# Rebuilding a Nanobody's Grip on a Helical Patch, One Mutation at a Time

The surface this binder covers is mostly helix. Phenylalanines, a leucine, a threonine and an alanine make much of it greasy or neutral, while glutamates and a lysine add charge. A strand contributes a tyrosine, and a nearby loop offers an aspartate. A good binder has to satisfy both characters: oily side chains for the phenylalanines, and well-placed charges for the acids.

The target is an Activator of Hsp90 ATPase 1 family protein from Eubacterium. The binder is a nanobody, a single antibody domain that reaches its target mainly through three loops, CDR1, CDR2 and CDR3. Every structure and every outcome below is computed; nobody has measured how these designs bind.

Target sequence: MYNFNIEPSQIKLFMNKLLIENSFDDFELRECTIATKATFSIDGKFNKDWNENENKVFCNWSEIRPLTFEIIKGKQKPLYMKYVFAYSDEKALTFHPNAKACFVNIVFKNDVVTVSTGTAQIEFSMNHDLDQVWDSFVSEFFKALGITEVK

Starting nanobody: QVQLVESGGGLVQAGGSLRLSCAASRRGFIIYVVAWFRQAPGKEREFVAKIGWFSGITTYGDSVKGRFTISRDKGKNTVYLQMDSLKPEDTAVYYCAASTRPHLAYSESAFDYWGQGTQVTVSS

Backbone model:
């Protein structure tokens, strides 16, 4: 497991990348919680009855992102936020043949943004190759956004 | 934005070897997959090989399997195609292509960025 905090001076930049820009749009959403005046929970699960031509289990962030911005916009910052993003199936396999899913977890609490990683294996294995590849990718991904990691 | 520059093409006798290079420059983009395609005169563009940038997993077209090897050097942002046991039918313009989205597809439409191509000519 790999985790880091986002450089405090860059939290506003990061929130812009997450909520306004399209940097995370290709991820599927597995969980979203946003606590403001009320607690909003979005499970990310795609409702097949809504669009019968799509065969997917989870919505992409692109489909949900505008709604979350509406919940968060304003002068008061949220009390808490959690985002669970993943690549699964074909997209996960681009990282390792044993990858069932690859996760990025983002938590905002107490004016700190914490990022953590996880993976799910198709078959059990004691080696850590999948985790190492995924952790390396996540580090490169945040660096490409211009985000500094703090441990 | 991604720019791809191929090099290493040329004239070689049948049975010989060549090594193609594809140097990538990327600014604010992540490359997930790099592939080689080729196009002989009068023919459709054909998939040759691809490599997952992160996984290192390689896939080869049937006509080159066992003779060609794709590899990458992350430090140099470069992908190589080692071509051994070359045949006249390998004569083509070879194109490097990159995807900035994760996928396993090898069709042309899966790749966002393309190099200008490098000529490989195999004489008998």

Residues are numbered straight along each chain, not by an antibody scheme. In the starting model, the binder's CDR1 places Ile30 and Tyr32 against the target's helical phenylalanines, and Arg26 forms a salt bridge with the target's Glu140. CDR2 adds Phe54, Ser55 and Ile57. CDR3 brings Arg101, paired with the target's Asp26, along with Pro102 and Leu104. This design is the first baseline. A variant replaces it only if it is predicted to bind more tightly.

## Serine in place of Pro102

Can a small polar residue do proline's job in CDR3? With serine in place of Pro102, the variant is predicted to bind far more weakly, and the baseline stays. In the baseline, Pro102 rests against the target's Tyr87, Lys91 and Thr94. The model finds no reliable placement for the variant, so its new contacts can't be read. A likely reason is that serine is smaller and more polar, and gives up nonpolar surface that proline offers there.

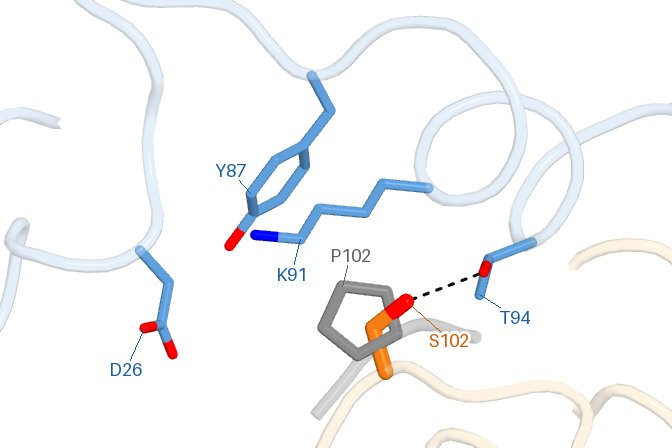
Serine in place of the binder's Pro102, with the old side chain in gray, the new one in orange and the target's Asp26, Tyr87, Lys91 and Thr94 in blue. Throughout, dashed lines are the polar contacts of just the one model drawn; the text goes by what most predictions agree on, which may be fewer bonds.

## Valine in place of Phe54

Phe54 sits in CDR2 and meets the target's Phe95 and Phe137. Is any greasy side chain enough here? Valine in place of Phe54 is predicted to bind far more weakly, so the baseline is unchanged. Again the model gives no trustworthy pose. Valine is still hydrophobic, but it is much smaller and has no aromatic ring, which probably leaves the two target phenylalanines poorly covered.

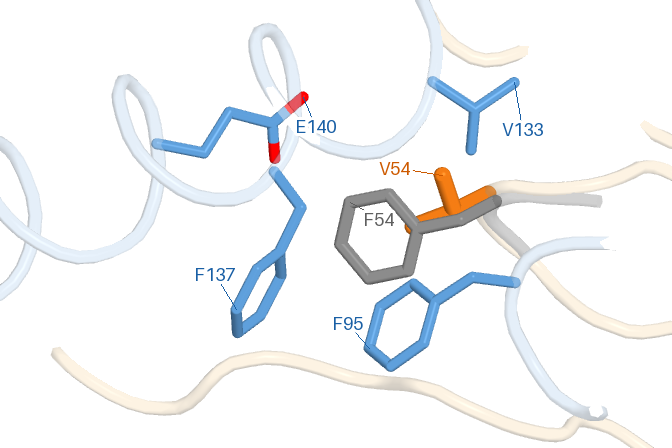
Valine in place of the binder's Phe54, laid onto the earlier design's pose, near the target's Phe95, Val133, Phe137 and Glu140.

## Valine in place of Ile30, with lysine in place of Ile57

What if CDR1 loses a little bulk while CDR2 swaps an oily residue for a charged one? The pair is predicted to bind more weakly than the baseline, which is kept. Ile30 starts out against the target's Phe137, Glu140, Phe141 and Ala144; Val30 holds on to only the two phenylalanines. Ile57 starts against the target's Pro97, and Lys57 finds no lasting partner. Elsewhere, Tyr32 gains a hydrogen bond to the target's Tyr87, while the backbone of Leu104 loses one to Glu90. The lost nonpolar contact may explain the drop, but the two mutations can't be told apart here.

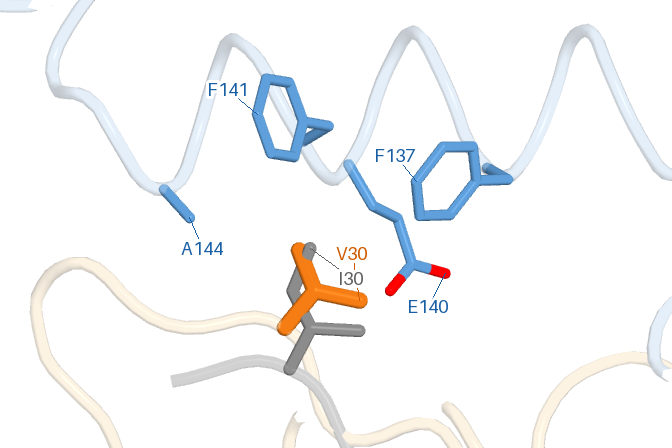
Valine in place of the binder's Ile30, near the target's Phe137, Glu140, Phe141 and Ala144.

## Threonine in place of Ile30

Threonine is close to valine in size but carries a hydroxyl group. Does position 30 accept it? Threonine in place of Ile30 is predicted to bind far more weakly, and the baseline carries on. No dependable pose emerges, so only the old contacts can guide us: isoleucine lies among the target's Phe137, Glu140, Phe141 and Ala144. Polarity is the probable problem, since a hydroxyl is a poor match for so greasy a neighborhood.

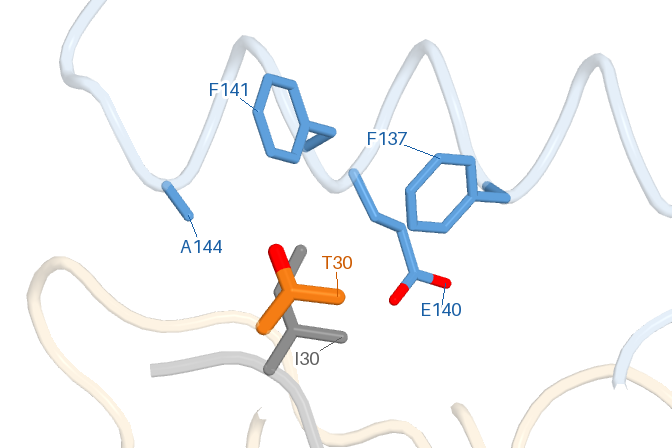
Threonine in place of the binder's Ile30, near the target's Phe137, Glu140, Phe141 and Ala144.

## Tryptophan in place of Tyr32

Tyr32, in CDR1, lies against the target's Phe95 and Phe137. Would a larger aromatic side chain serve as well? The variant with tryptophan in place of Tyr32 is predicted to bind more weakly, so it is not carried forward. Its pose is too uncertain to show what replaces the old contacts. Tryptophan keeps the aromatic character, so its extra bulk is the more likely fault.

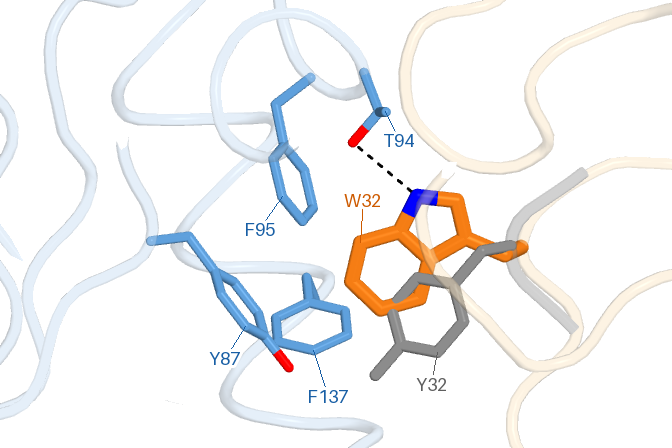
Tryptophan in place of the binder's Tyr32, near the target's Tyr87, Thr94, Phe95 and Phe137.

## Glycine in place of Ser55

Ser55, in CDR2, uses its side chain to hydrogen-bond to the backbone of the target's Thr94, and it also touches Phe95. Can the design do without that side chain? Glycine in place of Ser55 is predicted to bind more tightly, and this variant becomes the new baseline. The serine's hydrogen bond is gone, and Gly55 only grazes the target's Phe95 and Val133. In exchange, Tyr32 hydrogen-bonds to the target's Tyr87, and the backbone of His103 does so to Thr94, although Leu104 gives up its contact with Thr94. Perhaps removing the side chain lets the other loops settle better.

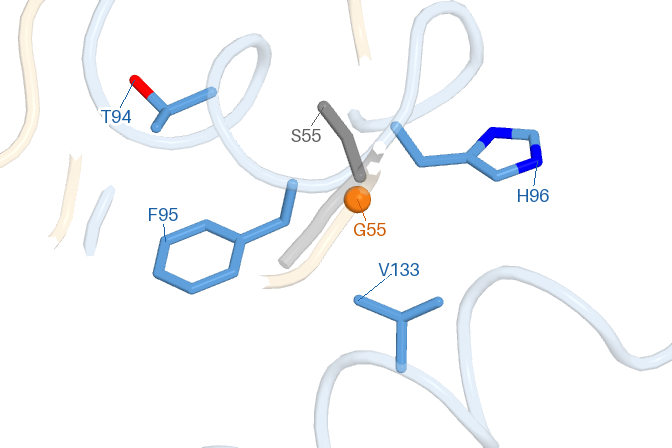
Glycine in place of the binder's Ser55, near the target's Thr94, Phe95, His96 and Val133.

## Valine in place of Gly55

If position 55 faces a phenylalanine, should it carry something oily? Valine in place of Gly55 is predicted to bind far more weakly, and the glycine baseline remains. Val55 does make a firmer contact with the target's Phe95. Meanwhile the salt bridge between Arg26 and the target's Glu140 disappears, and Ile30 and Phe54 both lose touch with that same glutamate. Valine's bulk plausibly shifts the binder, so that one local gain costs contacts elsewhere.

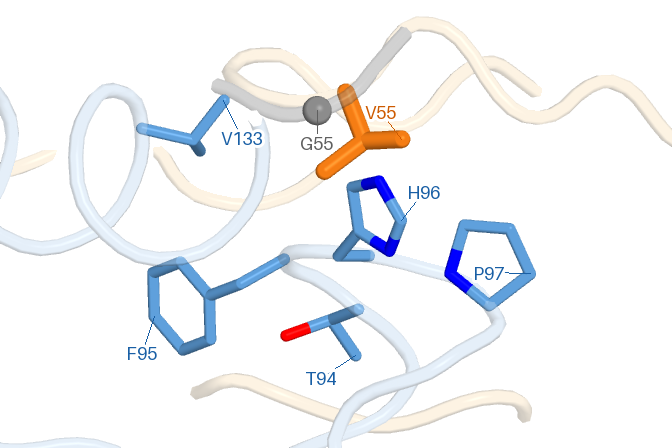
Valine in place of the binder's Gly55, near the target's Thr94, Phe95, His96, Pro97 and Val133.

## Alanine in place of Gly52, with alanine in place of Ser99

Do two small changes matter at positions that make no steady contact with the target? Together, alanine in place of Gly52 in CDR2 and alanine in place of Ser99 in CDR3 are predicted to bind more tightly, and the pair joins the baseline. Ala52 now brushes the target's Thr94; Ala99 still touches nothing. Leu104 regains its contact with Thr94, while the backbone hydrogen bond from His103 is lost. These modest shifts don't clearly explain the gain, nor do they show which alanine matters.

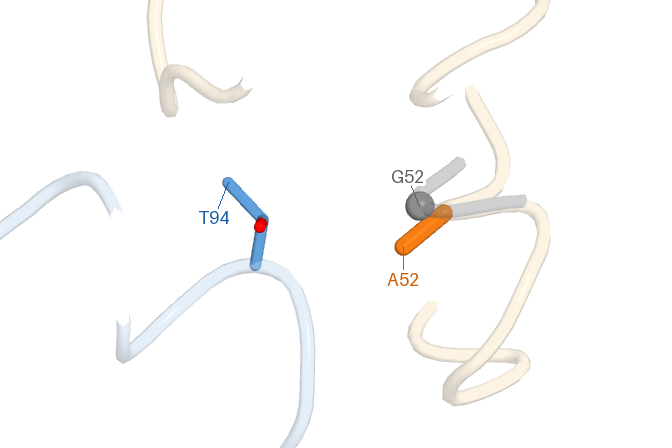
Alanine in place of the binder's Gly52, near the target's Thr94.

## Serine in place of Phe29, with lysine in place of Ile57

Phe29, in CDR1, has no steady contact with the target, whereas Ile57 now rests against the target's His96 and Pro97. How does the design take a more polar residue at both places? It is predicted to bind far more weakly, leaving the baseline as it was. Ser29 merely skims the target's Ala144, Lys57 loses both of isoleucine's partners, and Leu104 lets go of Thr94. Trading hydrophobic surface for polar groups is a reasonable suspect, though this pair alone can't divide the blame.

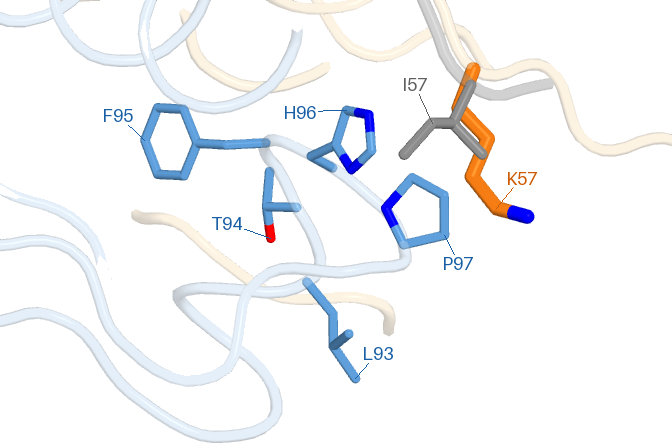
Lysine in place of the binder's Ile57, near the target's Leu93, Thr94, Phe95, His96 and Pro97.

## Methionine in place of Gly55, with phenylalanine in place of Leu104

Could longer or larger hydrophobic side chains fill more of the interface from CDR2 and CDR3 at once? This double variant is predicted to bind far more weakly, and the baseline holds. Gly55 had been lightly touching the target's Thr94, Phe95 and Val133, and Leu104 had been seated on Leu93 and Thr94. The model can't place the new side chains with confidence. Added bulk at position 55 is a likely contributor, as with valine, but the effect of Phe104 stays unknown.

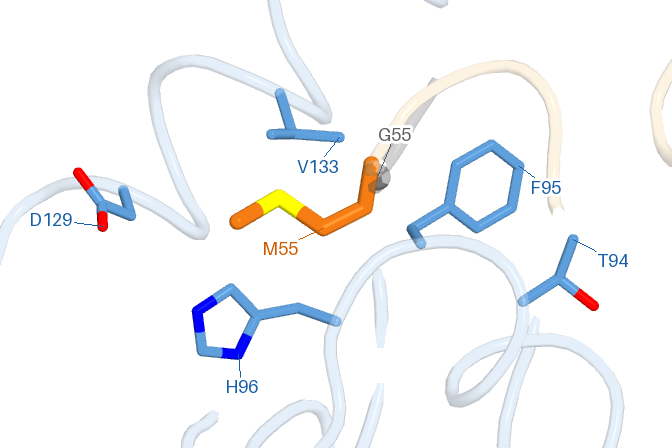
Methionine in place of the binder's Gly55, near the target's Thr94, Phe95, His96, Asp129 and Val133.

## Lysine in place of Ile57

What does lysine at position 57 do by itself? With lysine in place of Ile57 as the only mutation, the variant is predicted to bind more weakly, so isoleucine stays in the baseline. Lys57 leaves the target's His96 and Pro97 and just grazes Leu93, while Leu104 loses Leu93. There are gains too: Ala52 settles on Thr94, and the backbones of Gly55 and Thr94 hydrogen-bond. Losing isoleucine's nonpolar contact probably outweighs them. The drop is smaller than when Ser29 came along, which suggests that replacing Phe29 did harm of its own.

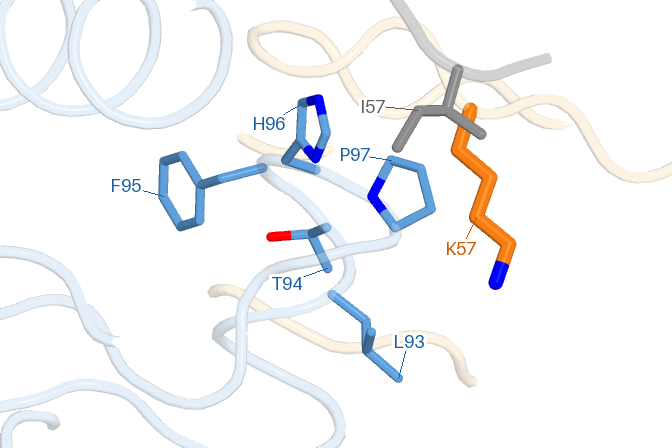
Lysine in place of the binder's Ile57, near the target's Leu93, Thr94, Phe95, His96 and Pro97.

## Arginine in place of Gly28, with phenylalanine in place of Tyr32

Does Tyr32 need its hydroxyl, and can neighboring Gly28 carry a positive charge? The two CDR1 mutations together are predicted to bind about as tightly as the baseline, which therefore remains. Phe32 gives up tyrosine's hydrogen bond and its packing against the target's Tyr87, yet keeps Phe95 and Phe137. Arg28 lies close to the target's Lys17, a like charge that should not help. Retaining the aromatic ring may be what limits the loss at position 32, but a small effect from either mutation could be hiding the other.

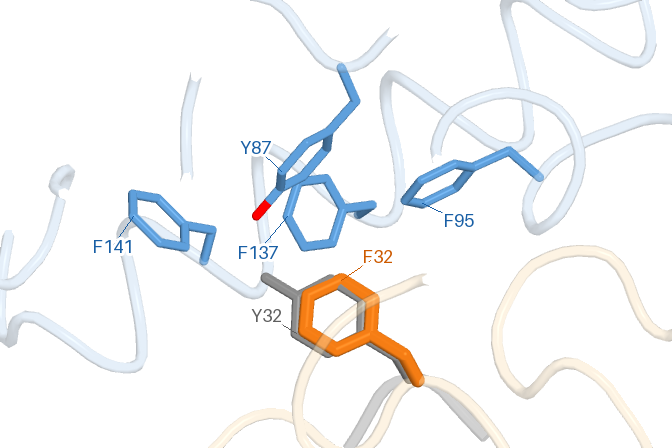
Phenylalanine in place of the binder's Tyr32, near the target's Tyr87, Phe95, Phe137 and Phe141.

## Lysine in place of Ile57, with tryptophan in place of Leu104

Does lysine at position 57 fare differently when CDR3 carries a much larger aromatic residue? This pair is predicted to bind more tightly, and it becomes the baseline. Trp104 sits on the target's Thr94, though it no longer meets Leu93. Lys57 skims Leu93 and Thr94, Ala52 and the backbone of Gly55 both engage Thr94, and Pro102 reaches Asp26; Tyr32 loses Phe95. Since lysine alone weakened the same baseline, tryptophan appears to turn the result around, perhaps through its broad aromatic surface. Tryptophan alongside Ile57 is untested.

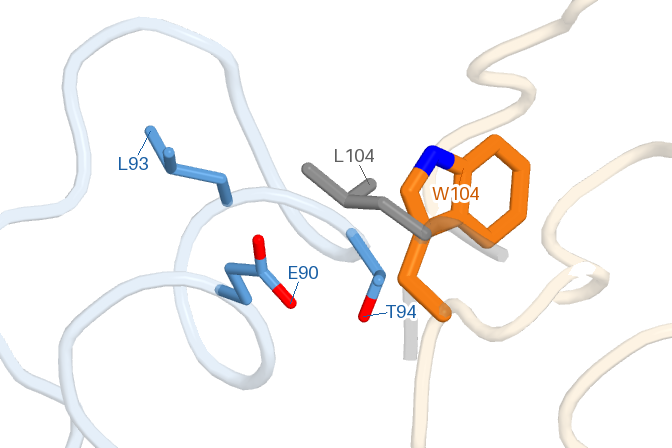
Tryptophan in place of the binder's Leu104, near the target's Glu90, Leu93 and Thr94.

## Proline in place of Lys57, with serine in place of Arg101

Can CDR2 take a rigid residue while CDR3 gives up a charge? The double variant is predicted to bind far more weakly, and the baseline is kept. Lys57 makes only glancing contact, but Arg101 forms a salt bridge with the target's Asp26. Serine has no charge with which to replace it, a plausible source of much of the damage. With no reliable pose and two mutations at once, proline's share can't be judged.

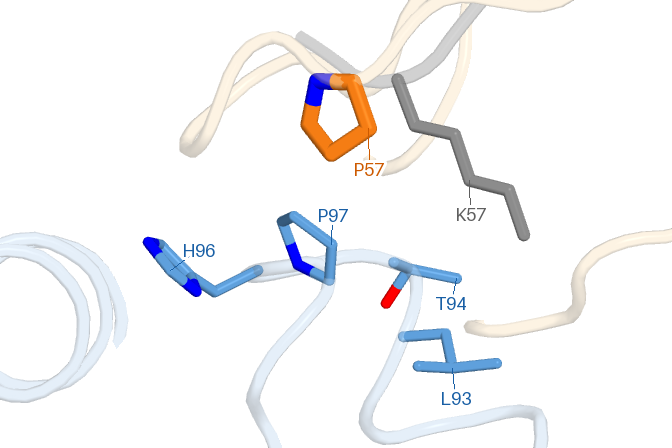
Proline in place of the binder's Lys57, near the target's Leu93, Thr94, His96 and Pro97.

## Aspartate in place of Gly28, with leucine in place of Phe54

Leucine is larger than valine; is it large enough for position 54, with a negative charge added at position 28? Predicted binding is far weaker, and nothing is carried forward. Phe54 now spans the target's Phe95, Phe137 and Glu140, while Gly28 only brushes Ala144. The variant's own pose is unreliable. Leucine lacks the aromatic ring, which fits the earlier failure of valine, but Asp28 may share the blame.

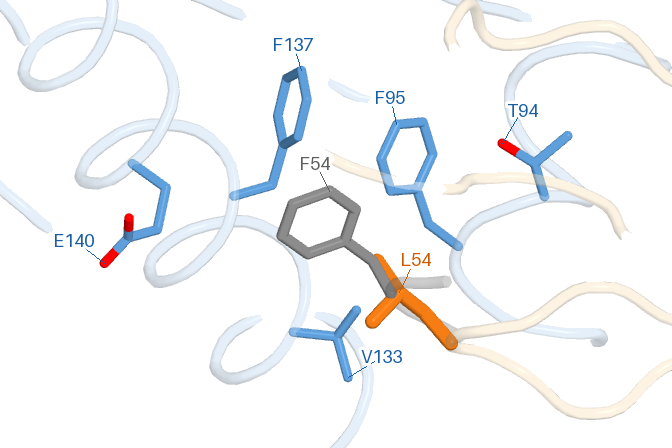
Leucine in place of the binder's Phe54, near the target's Thr94, Phe95, Val133, Phe137 and Glu140.

## Leucine in place of Lys57

With Trp104 in place, would position 57 be better off greasy again? Leucine in place of Lys57 is predicted to bind more weakly, so lysine stays. The contacts say little about why: Lys57 grazes the target's Leu93 and Thr94, and Leu57 grazes only Leu93. Losing the positive charge may matter, but no contact demonstrates it.

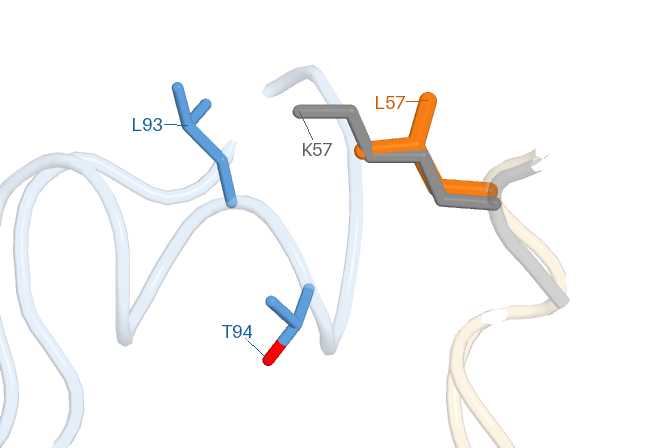
Leucine in place of the binder's Lys57, near the target's Leu93 and Thr94.

## Valine in place of Ile30

How much does position 30 depend on isoleucine's extra carbon? On its own, valine in place of Ile30 is predicted to bind about equally tightly, and the baseline keeps isoleucine. Ile30 touches the target's Glu140, Phe141 and Ala144; Val30 shifts to Phe137 and Phe141. Both side chains are nonpolar and similar in shape, which probably explains why the exchange costs so little.

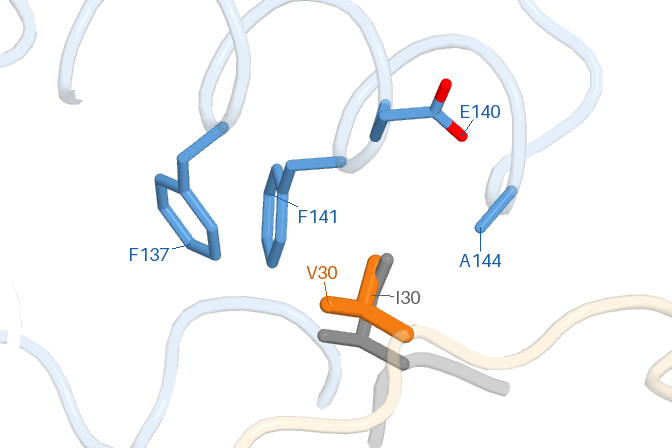
Valine in place of the binder's Ile30, near the target's Phe137, Glu140, Phe141 and Ala144.

## Serine in place of Tyr106

Tyr106 belongs to CDR3 but has no steady contact with the target. Does its identity matter? Serine in place of Tyr106 is predicted to bind more tightly, and it enters the baseline. Ser106 doesn't touch the target either, so the contacts leave this gain unexplained. An effect within the binder itself is possible, but nothing here shows one.

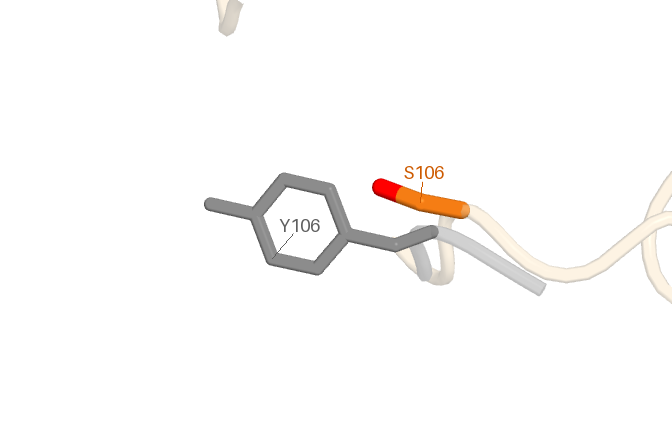
Serine in place of the binder's Tyr106, with no target residue close enough to be drawn.

## The design that results

The last baseline is the best design overall, and it is predicted to bind far more tightly than the starting nanobody. It carries Ala52, Gly55, Lys57, Ala99, Trp104 and Ser106.

Final nanobody: QVQLVESGGGLVQAGGSLRLSCAASRRGFIIYVVAWFRQAPGKEREFVAKIAWFGGKTTYGDSVKGRFTISRDKGKNTVYLQMDSLKPEDTAVYYCAAATRPHWASSESAFDYWGQGTQVTVSS

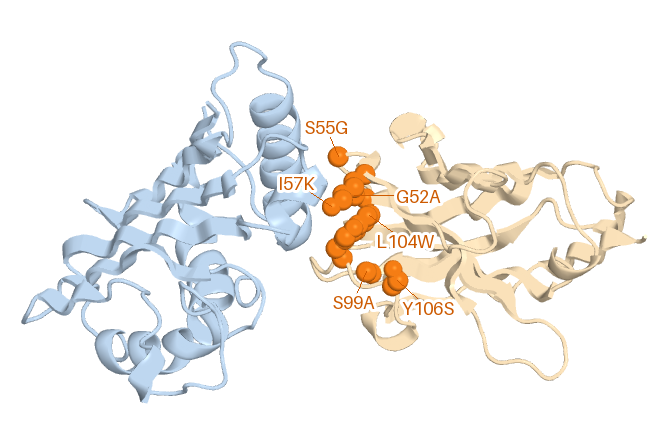
The whole final complex, with the target in pale blue, the binder in pale orange and the side chains that differ from the start as orange spheres.

## What this target wants from a binder

The predictions favor a nonpolar core framed by charge pairs. At position 54, phenylalanine covers the target's Phe95 and Phe137; valine fails badly there, and leucine does too, though in company with another mutation. Position 30 wants a nonpolar, branched side chain: isoleucine and valine come out about level, while threonine is much worse. Position 32 suits a tyrosine. Phenylalanine may be tolerated, but tryptophan seems too big.

Position 55 is best left as glycine. Serine is workable but weaker, valine is much worse, and methionine failed as part of a pair. In CDR3, Pro102 fits beside the target's Tyr87 and Lys91, and serine is a poor substitute. Trp104 looks favorable against the target's Glu90 and Thr94, at least alongside Lys57. Position 57 depends on its surroundings: isoleucine beats lysine when Leu104 is present, yet lysine beats leucine once Trp104 is there.

For charge, the models keep Arg26 opposite the target's Glu140 and Arg101 opposite Asp26. Arg26 was never mutated, and Arg101 was changed only together with Lys57, so their value is inferred rather than isolated. The changes to avoid are polar replacements in the greasy center, extra bulk at position 55 and the loss of the aromatic ring at position 54. Residues away from the interface deserve attention too: the change at Tyr106 is predicted to help without touching the target at all.